Nanobody variants against the phage tail assembly chaperone TAC

The nanobody covered a largely helical surface of the phage tail assembly chaperone protein (TAC), where a hydrophobic patch lay between acidic residues and near an arginine-rich C-terminal segment. All structures and binding outcomes described here were predicted by computation, and none was measured in the laboratory.

Target sequence: MRTVNIGGKQIGLKATPLALLYYRQEFKSDLIGDLLKMQAIADDPSALDSVALLQIAWAMNKAAEGKGKTFPRFESWLDQFEYVDFSDADTMTAIMNESAEGFFRRGIRTATK

Starting nanobody: EVQLVESGGGLVQPGGSLRLSCAASSFTLSMTISAWYRQAPGKGRELVAGIYRHGRTEYADSVKGRFTISRDNAKNTLYLQMNSLRPEDTAVYYCAAGWGFGLYKPSEYVLWGQGTLVTVSS

This is the structural model for those sequences.
Amino acid sequence: MRTVNIGGKQIGLKATPLALLYYRQEFKSDLIGDLLKMQAIADDPSALDSVALLQIAWAMNKAAEGKGKTFPRFESWLDQFEYVDFSDADTMTAIMNESAEGFFRRGIRTATK
Amino acid sequence: EVQLVESGGGLVQPGGSLRLSCAASSFTLSMTISAWYRQAPGKGRELVAGIYRHGRTEYADSVKGRFTISRDNAKNTLYLQMNSLRPEDTAVYYCAAGWGFGLYKPSEYVLWGQGTLVTVSS
Repeated sequence: MRTVNIGGKQIGLKATPLALLYYRQEFKSDLIGDLLKMQAIADDPSALDSVALLQIAWAMNKAAEGKGKTFPRFESWLDQFEYVDFSDADTMTAIMNESAEGFFRRGIRTATK
Repeated sequence: EVQLVESGGGLVQPGGSLRLSCAASSFTLSMTISAWYRQAPGKGRELVAGIYRHGRTEYADSVKGRFTISRDNAKNTLYLQMNSLRPEDTAVYYCAAGWGFGLYKPSEYVLWGQGTLVTVSS
């Protein structure tokens, strides 16, 4: 697990199978597919889907902290941040690096090994 | 395991050439931004050359025209061809990779090799 700074707050992220499940349940999409799409266009930051990055962070944060207890829906989770500067390369870089390292390591398997 | 392993460092005379190699394992290098950094004694790490996922390259001004970064996607290996070497190029050279967006900040890279020493001396 690694923490990243989002909107001035330290947010724990885990790249586990639970994150994949939480992402599908909340957003009706595939986290790995969306991450791969973003990797294909990451060299052009203007084409990035910043909301999708935050959605991945939400699912990974729920996997890190939310098991066995109430965890906010995505909109409520976003509300904890006074702002999120999507031009902030440090935030987007941290989310992208944590998710990609966690899910693409060893052929997009669990982060355990 | 996920790792980057550098090779090709050594002792070379001024004006000489070296080719550094960096073999990546357990991840696909072409899905990353990747770079060579160097660190001279008593100094911080500095970017030498970087390469984007799509192949565009960037170089530190001090090495432009002398060094060439390249990536062989089939071999999953990053290279640094160093020509016209100068004593000022003496440093430990590190291979780095990450899933970030820009080449210049060390925070863009989460994977680092152990380094290979390049000494340029008469």

Residues were numbered sequentially along each chain, without an antibody numbering scheme. Initially, CDR1 touched target Phe104, CDR2 gathered around target Asp43, and CDR3 lay along the target helix bearing Thr93 and Asn97. Each design was made from, and compared with, the best one so far, called the reference.

Design 1. G98Q replaced a CDR3 glycine that only grazed target Asn97. By the model, this design was less likely to bind than the starting nanobody, which remained the reference. It could not be placed reliably on the target, possibly because a side chain here crowded or reshaped the loop.

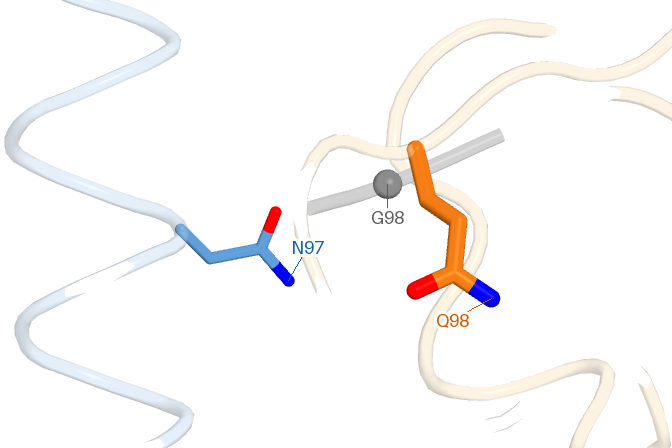
G98Q near target Asn97, with the old side chain in gray, the new one in orange and the target in blue. Throughout, dashed lines are the polar contacts of just the one model drawn; some don't hold up in repeat predictions, and the text doesn't count them.

Design 2. H54S changed a CDR2 histidine that rested against target Asp43 and hydrogen-bonded to it through the backbone. The replacement was predicted to stabilize the complex and was carried forward. Ser54 kept the backbone bond and added one from its hydroxyl to Asp43, which may have helped in this setting.

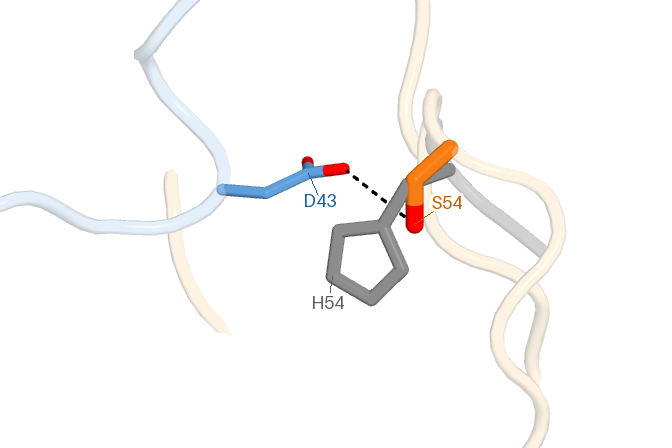
H54S beside target Asp43.

Design 3. S107H altered a CDR3 serine in marginal contact with target Asp90, Thr93 and Asn97. The model judged the design less likely to bind, and it was set aside. His107 lay against Asp90 and hydrogen-bonded to it, while framework Gln3 gained contact with target Arg105. These added contacts did not explain the decline.

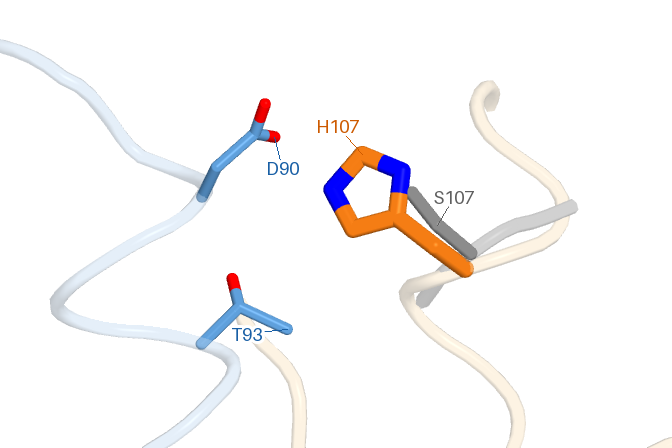
S107H with target Asp90 and Thr93.

Design 4. S26G removed the side chain of a CDR1 serine that brushed target Arg105 and Ile108. Strong destabilization of the complex was predicted, so Ser26 stayed. No dependable binding geometry emerged; glycine may have left the loop too flexible.

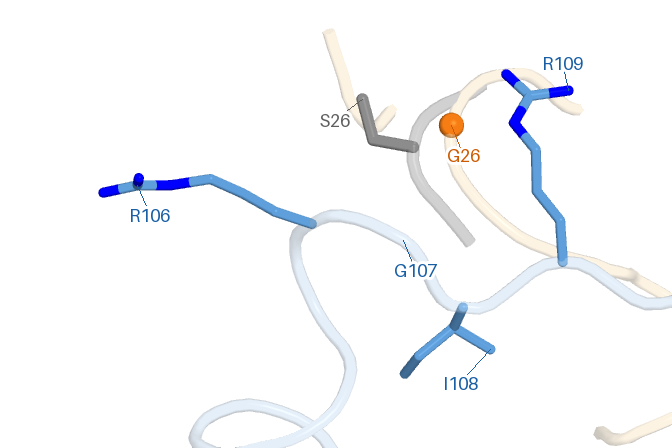
S26G near target Arg106, Gly107, Ile108 and Arg109.

Design 5. F27Y+E108H changed CDR1 Phe27, which scarcely reached target Arg105, and CDR3 Glu108, which hydrogen-bonded to target Thr93. This design was far more likely to bind, by the model, and became the reference. Tyr27 hydrogen-bonded to the backbone of target Glu101 and nestled against target Glu101, Phe104 and Arg105. His108 contacted target Ala89 and Thr93, hydrogen-bonding to target Asp90 and, through its backbone, target Asn97. The added hydroxyl may have anchored CDR1, and removing a negative charge near Asp90 may have eased repulsion, but this comparison could not separate the two.

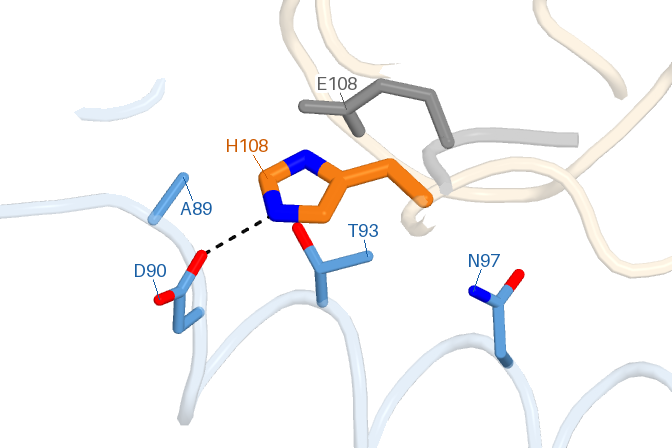
E108H among target Ala89, Asp90, Thr93 and Asn97.

Design 6. H108N replaced the CDR3 histidine engaging target Ala89, Asp90, Thr93 and Asn97. It was predicted to destabilize the complex greatly, and His108 was retained. The new contacts were uncertain. Asparagine can form hydrogen bonds, but perhaps lacked the ring's reach and packing surface.

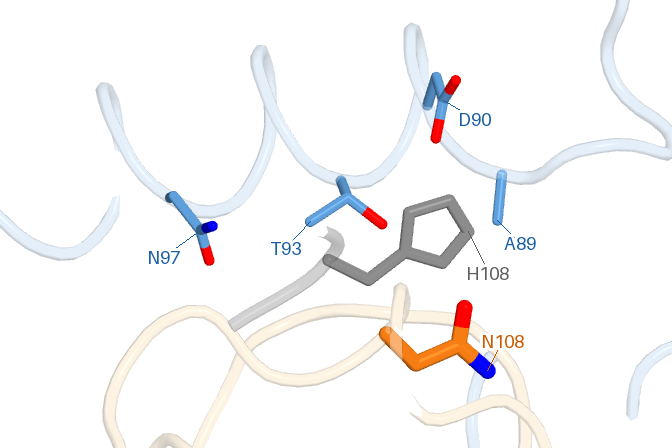
H108N with target Ala89, Asp90, Thr93 and Asn97.

Design 7. S26E+G100H changed CDR1 Ser26, now joined to target Arg106 by a hydrogen bond between backbones, and CDR3 Gly100, which skimmed target Thr93 and Asn97. Binding became much less likely in the model, and neither replacement was kept. The nanobody's placement was unresolved, and either larger side chain could have disturbed its loop.

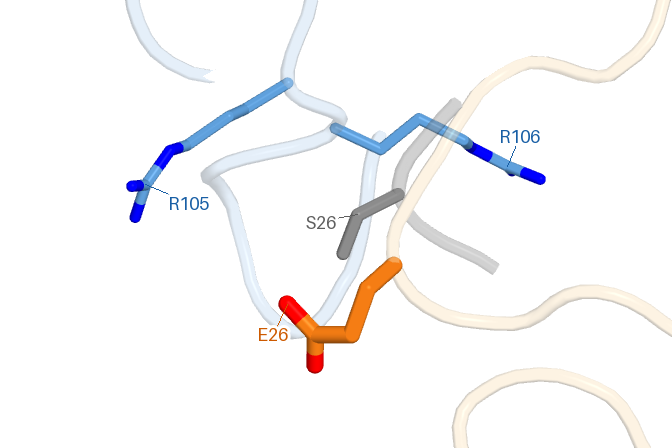
S26E beside target Arg105 and Arg106.

Design 8. M31R+F101L altered CDR1 Met31, which leaned on target Phe104, and CDR3 Phe101, which sat among target Ala42, Pro45, Leu48, Met92, Thr93 and Met96. The pair was predicted to destabilize the complex severely and was dropped. No reliable arrangement was found. Arginine may have suited the nonpolar contact poorly, or leucine may have underfilled the hydrophobic patch.

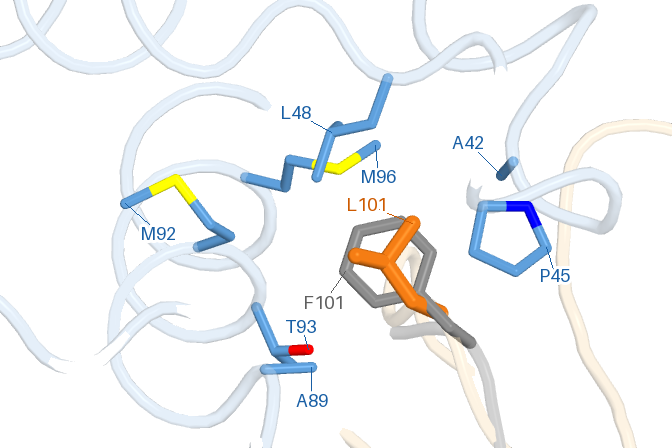
F101L amid target Ala42, Pro45, Leu48, Met92, Thr93 and Met96.

Design 9. S26G+H108D replaced the CDR1 serine bonded to the backbone of target Arg106 and the CDR3 histidine bonded to target Asp90 and Asn97. By the model, the result was far less likely to bind, and the reference stood. Its contacts could not be assigned. S26G had been unfavorable alone in an earlier background, and aspartate near Asp90 plausibly added repulsion.

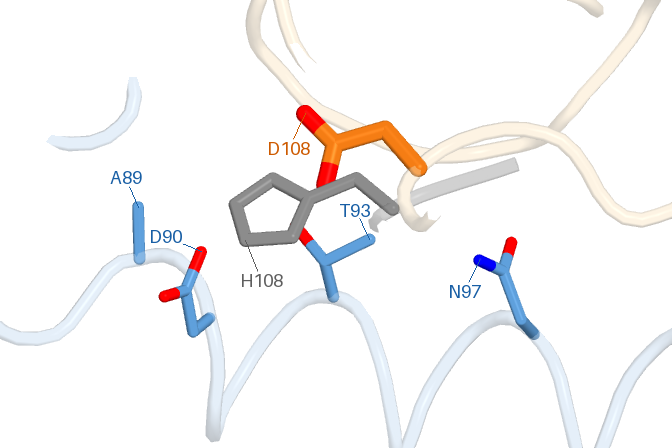
H108D with target Ala89, Asp90, Thr93 and Asn97.

Design 10. G100L+F101Y changed neighbors in CDR3: the glycine lightly touching target Thr93 and Asn97, and the phenylalanine on the hydrophobic patch. Marked destabilization was predicted, so both original residues stayed. The model gave no trustworthy placement. Leucine might have crowded the target helix, or the tyrosine hydroxyl might have been costly to bury.

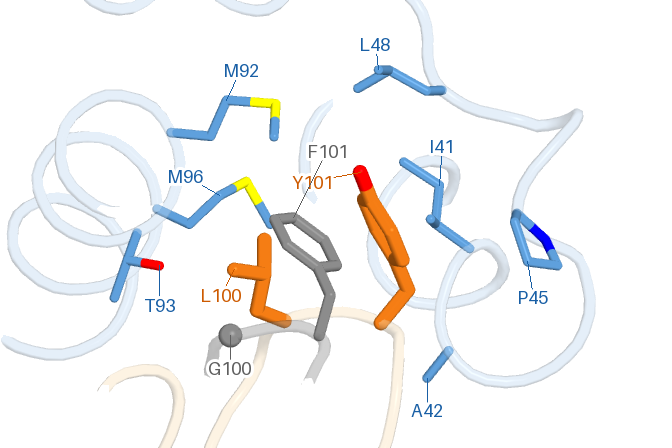
G100L+F101Y near target Ile41, Ala42, Pro45, Leu48, Met92, Thr93 and Met96.

Design 11. Y27F removed the hydroxyl from the CDR1 tyrosine that bonded to the backbone of target Glu101 and also lay against target Phe104 and Arg105. The model rated this reversion much less likely to bind, and Tyr27 was kept. Phe27 made no lasting target contact, and binder Trp99 lost its packing against target Asn97. This single change suggested that the hydroxyl held the ring in place and contributed to the gain in design 5.

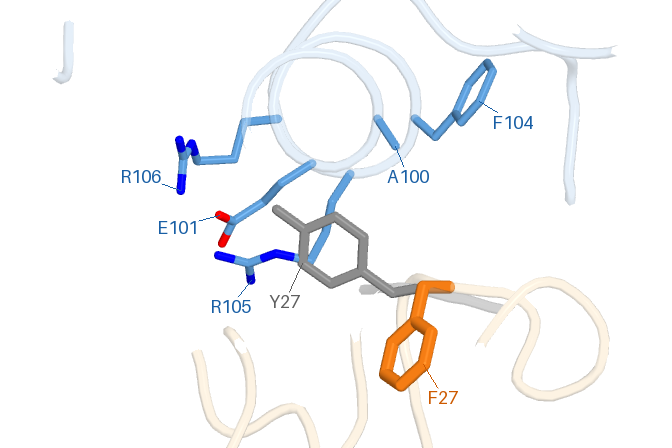
Y27F with target Ala100, Glu101, Phe104, Arg105 and Arg106.

Design 12. Y52T shortened a CDR2 residue resting on target Asp43. It was predicted to destabilize the complex substantially and was not adopted. Thr52 still touched Asp43, and binder Arg56 gained a salt bridge to it, but binder Arg53 lost its salt bridge, backbone hydrogen bond and packing there. The tyrosine ring may therefore have helped to position Arg53.

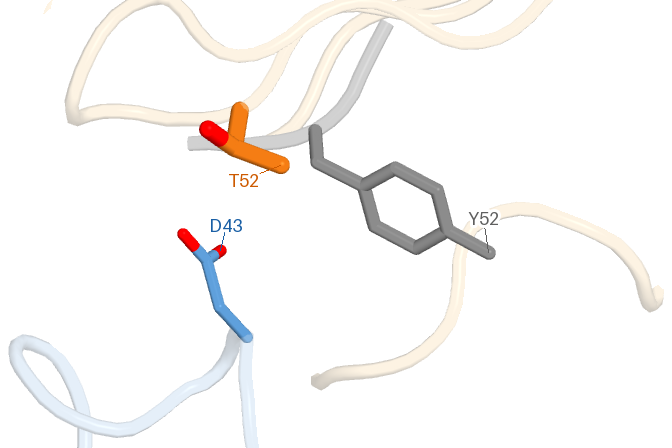
Y52T beside target Asp43.

Design 13. W99T replaced the CDR3 tryptophan that spanned target Gln39, Met96, Asn97, Ala100 and Glu101, with a backbone hydrogen bond to Asn97. Binding was far less likely, by the model, and Trp99 remained. No clear binding mode emerged, and threonine was probably too small to bridge the two target helices.

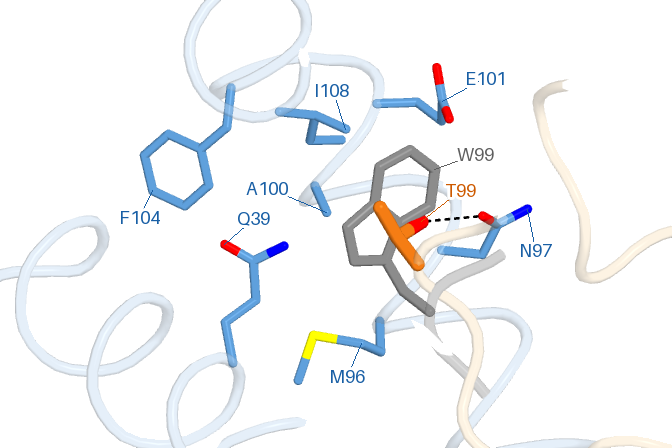
W99T among target Gln39, Met96, Asn97, Ala100, Glu101 and Phe104.

Design 14. S54H restored histidine in CDR2, where serine hydrogen-bonded to target Asp43 through both backbone and side chain. The replacement was predicted to stabilize the complex, giving a new reference. His54 preserved both interactions and also hydrogen-bonded to the backbone of target Ala40. Its side chain had made neither bond in the starting nanobody, so the contrast with design 2 suggested that F27Y+E108H had changed how CDR2 met the target.

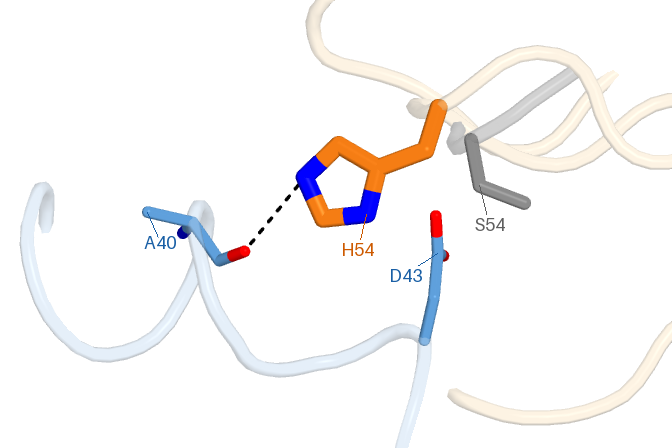
S54H with target Ala40 and Asp43.

Design 15. S26D+R53Y changed CDR1 Ser26, which contacted target Arg105 and Arg106, and CDR2 Arg53, which hydrogen-bonded to target Gln39 and formed a salt bridge with target Asp43. The model found the design much less likely to bind, leaving the reference unchanged. Its position on the target was uncertain. Loss of the salt bridge was a plausible cause, although the aspartate could also have contributed.

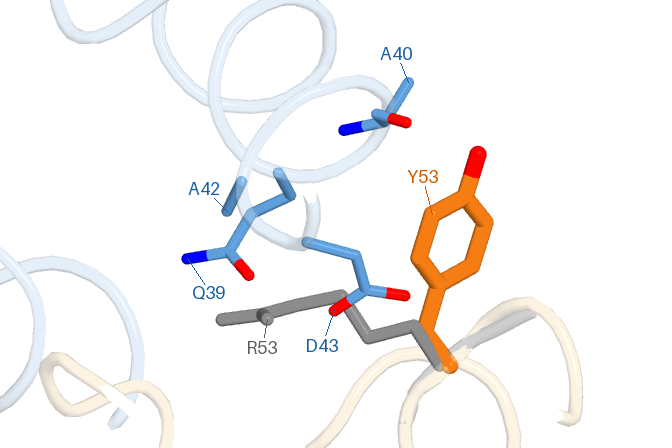
R53Y, laid onto the earlier design's pose, near target Gln39, Ala40, Ala42 and Asp43.

Design 16. R53Y+V110H replaced the same arginine, at target Gln39 and Asp43, along with CDR3 Val110, which lay against target Asn97. A large destabilization was predicted, and neither replacement was carried forward. The interface could not be modelled reliably. R53Y was shared with design 15 and may have been responsible, but it was never tested alone.

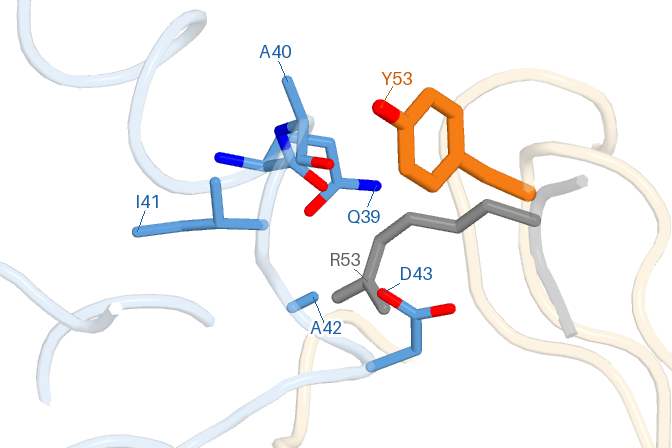
R53Y with target Gln39, Ala40, Ile41, Ala42 and Asp43.

Design 14 ranked best overall and, by the model, was far more likely to bind than the starting nanobody. Because position 54 had returned to histidine, it differed from the start only by F27Y+E108H.

Final nanobody: EVQLVESGGGLVQPGGSLRLSCAASSYTLSMTISAWYRQAPGKGRELVAGIYRHGRTEYADSVKGRFTISRDNAKNTLYLQMNSLRPEDTAVYYCAAGWGFGLYKPSHYVLWGQGTLVTVSS

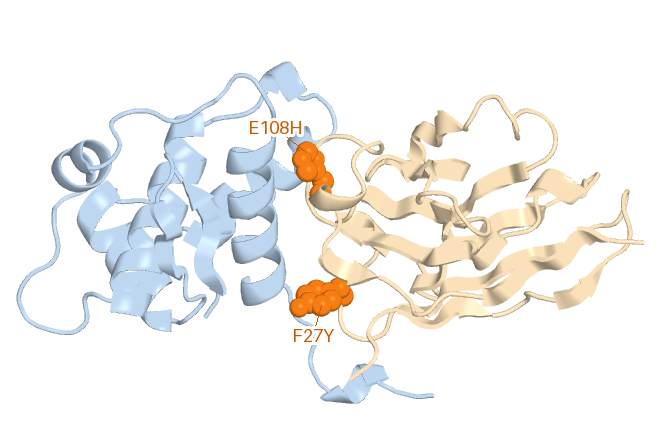
The final complex, with the target in pale blue, the binder in pale orange and the side chains changed by F27Y+E108H as orange spheres.

The predictions favored a binder that engaged TAC with all three loops. In CDR1, they favored Tyr27, whose hydroxyl reached the backbone of target Glu101, with serine at 26 and nonpolar Met31 against target Phe104. In CDR2, aromatic Tyr52 and positively charged Arg53 met target Asp43, while the preferred hydrogen-bonding residue at 54 depended on the rest of the binder. In CDR3, the large rings of Trp99 and Phe101 covered the hydrophobic surface around target Met96, His108 and Lys105 paired with target Asp90, and Val110 rested on target Asn97.

The predictions disfavored smaller side chains at binder positions 52, 99 and 108, phenylalanine at 27, glycine at 26, glutamine at 98 and histidine at 107. Acidic replacements at 26 or 108, bulk at 100, and changes to Met31, Arg53, Phe101 or Val110 also fared poorly, but only paired replacements supported those cautions.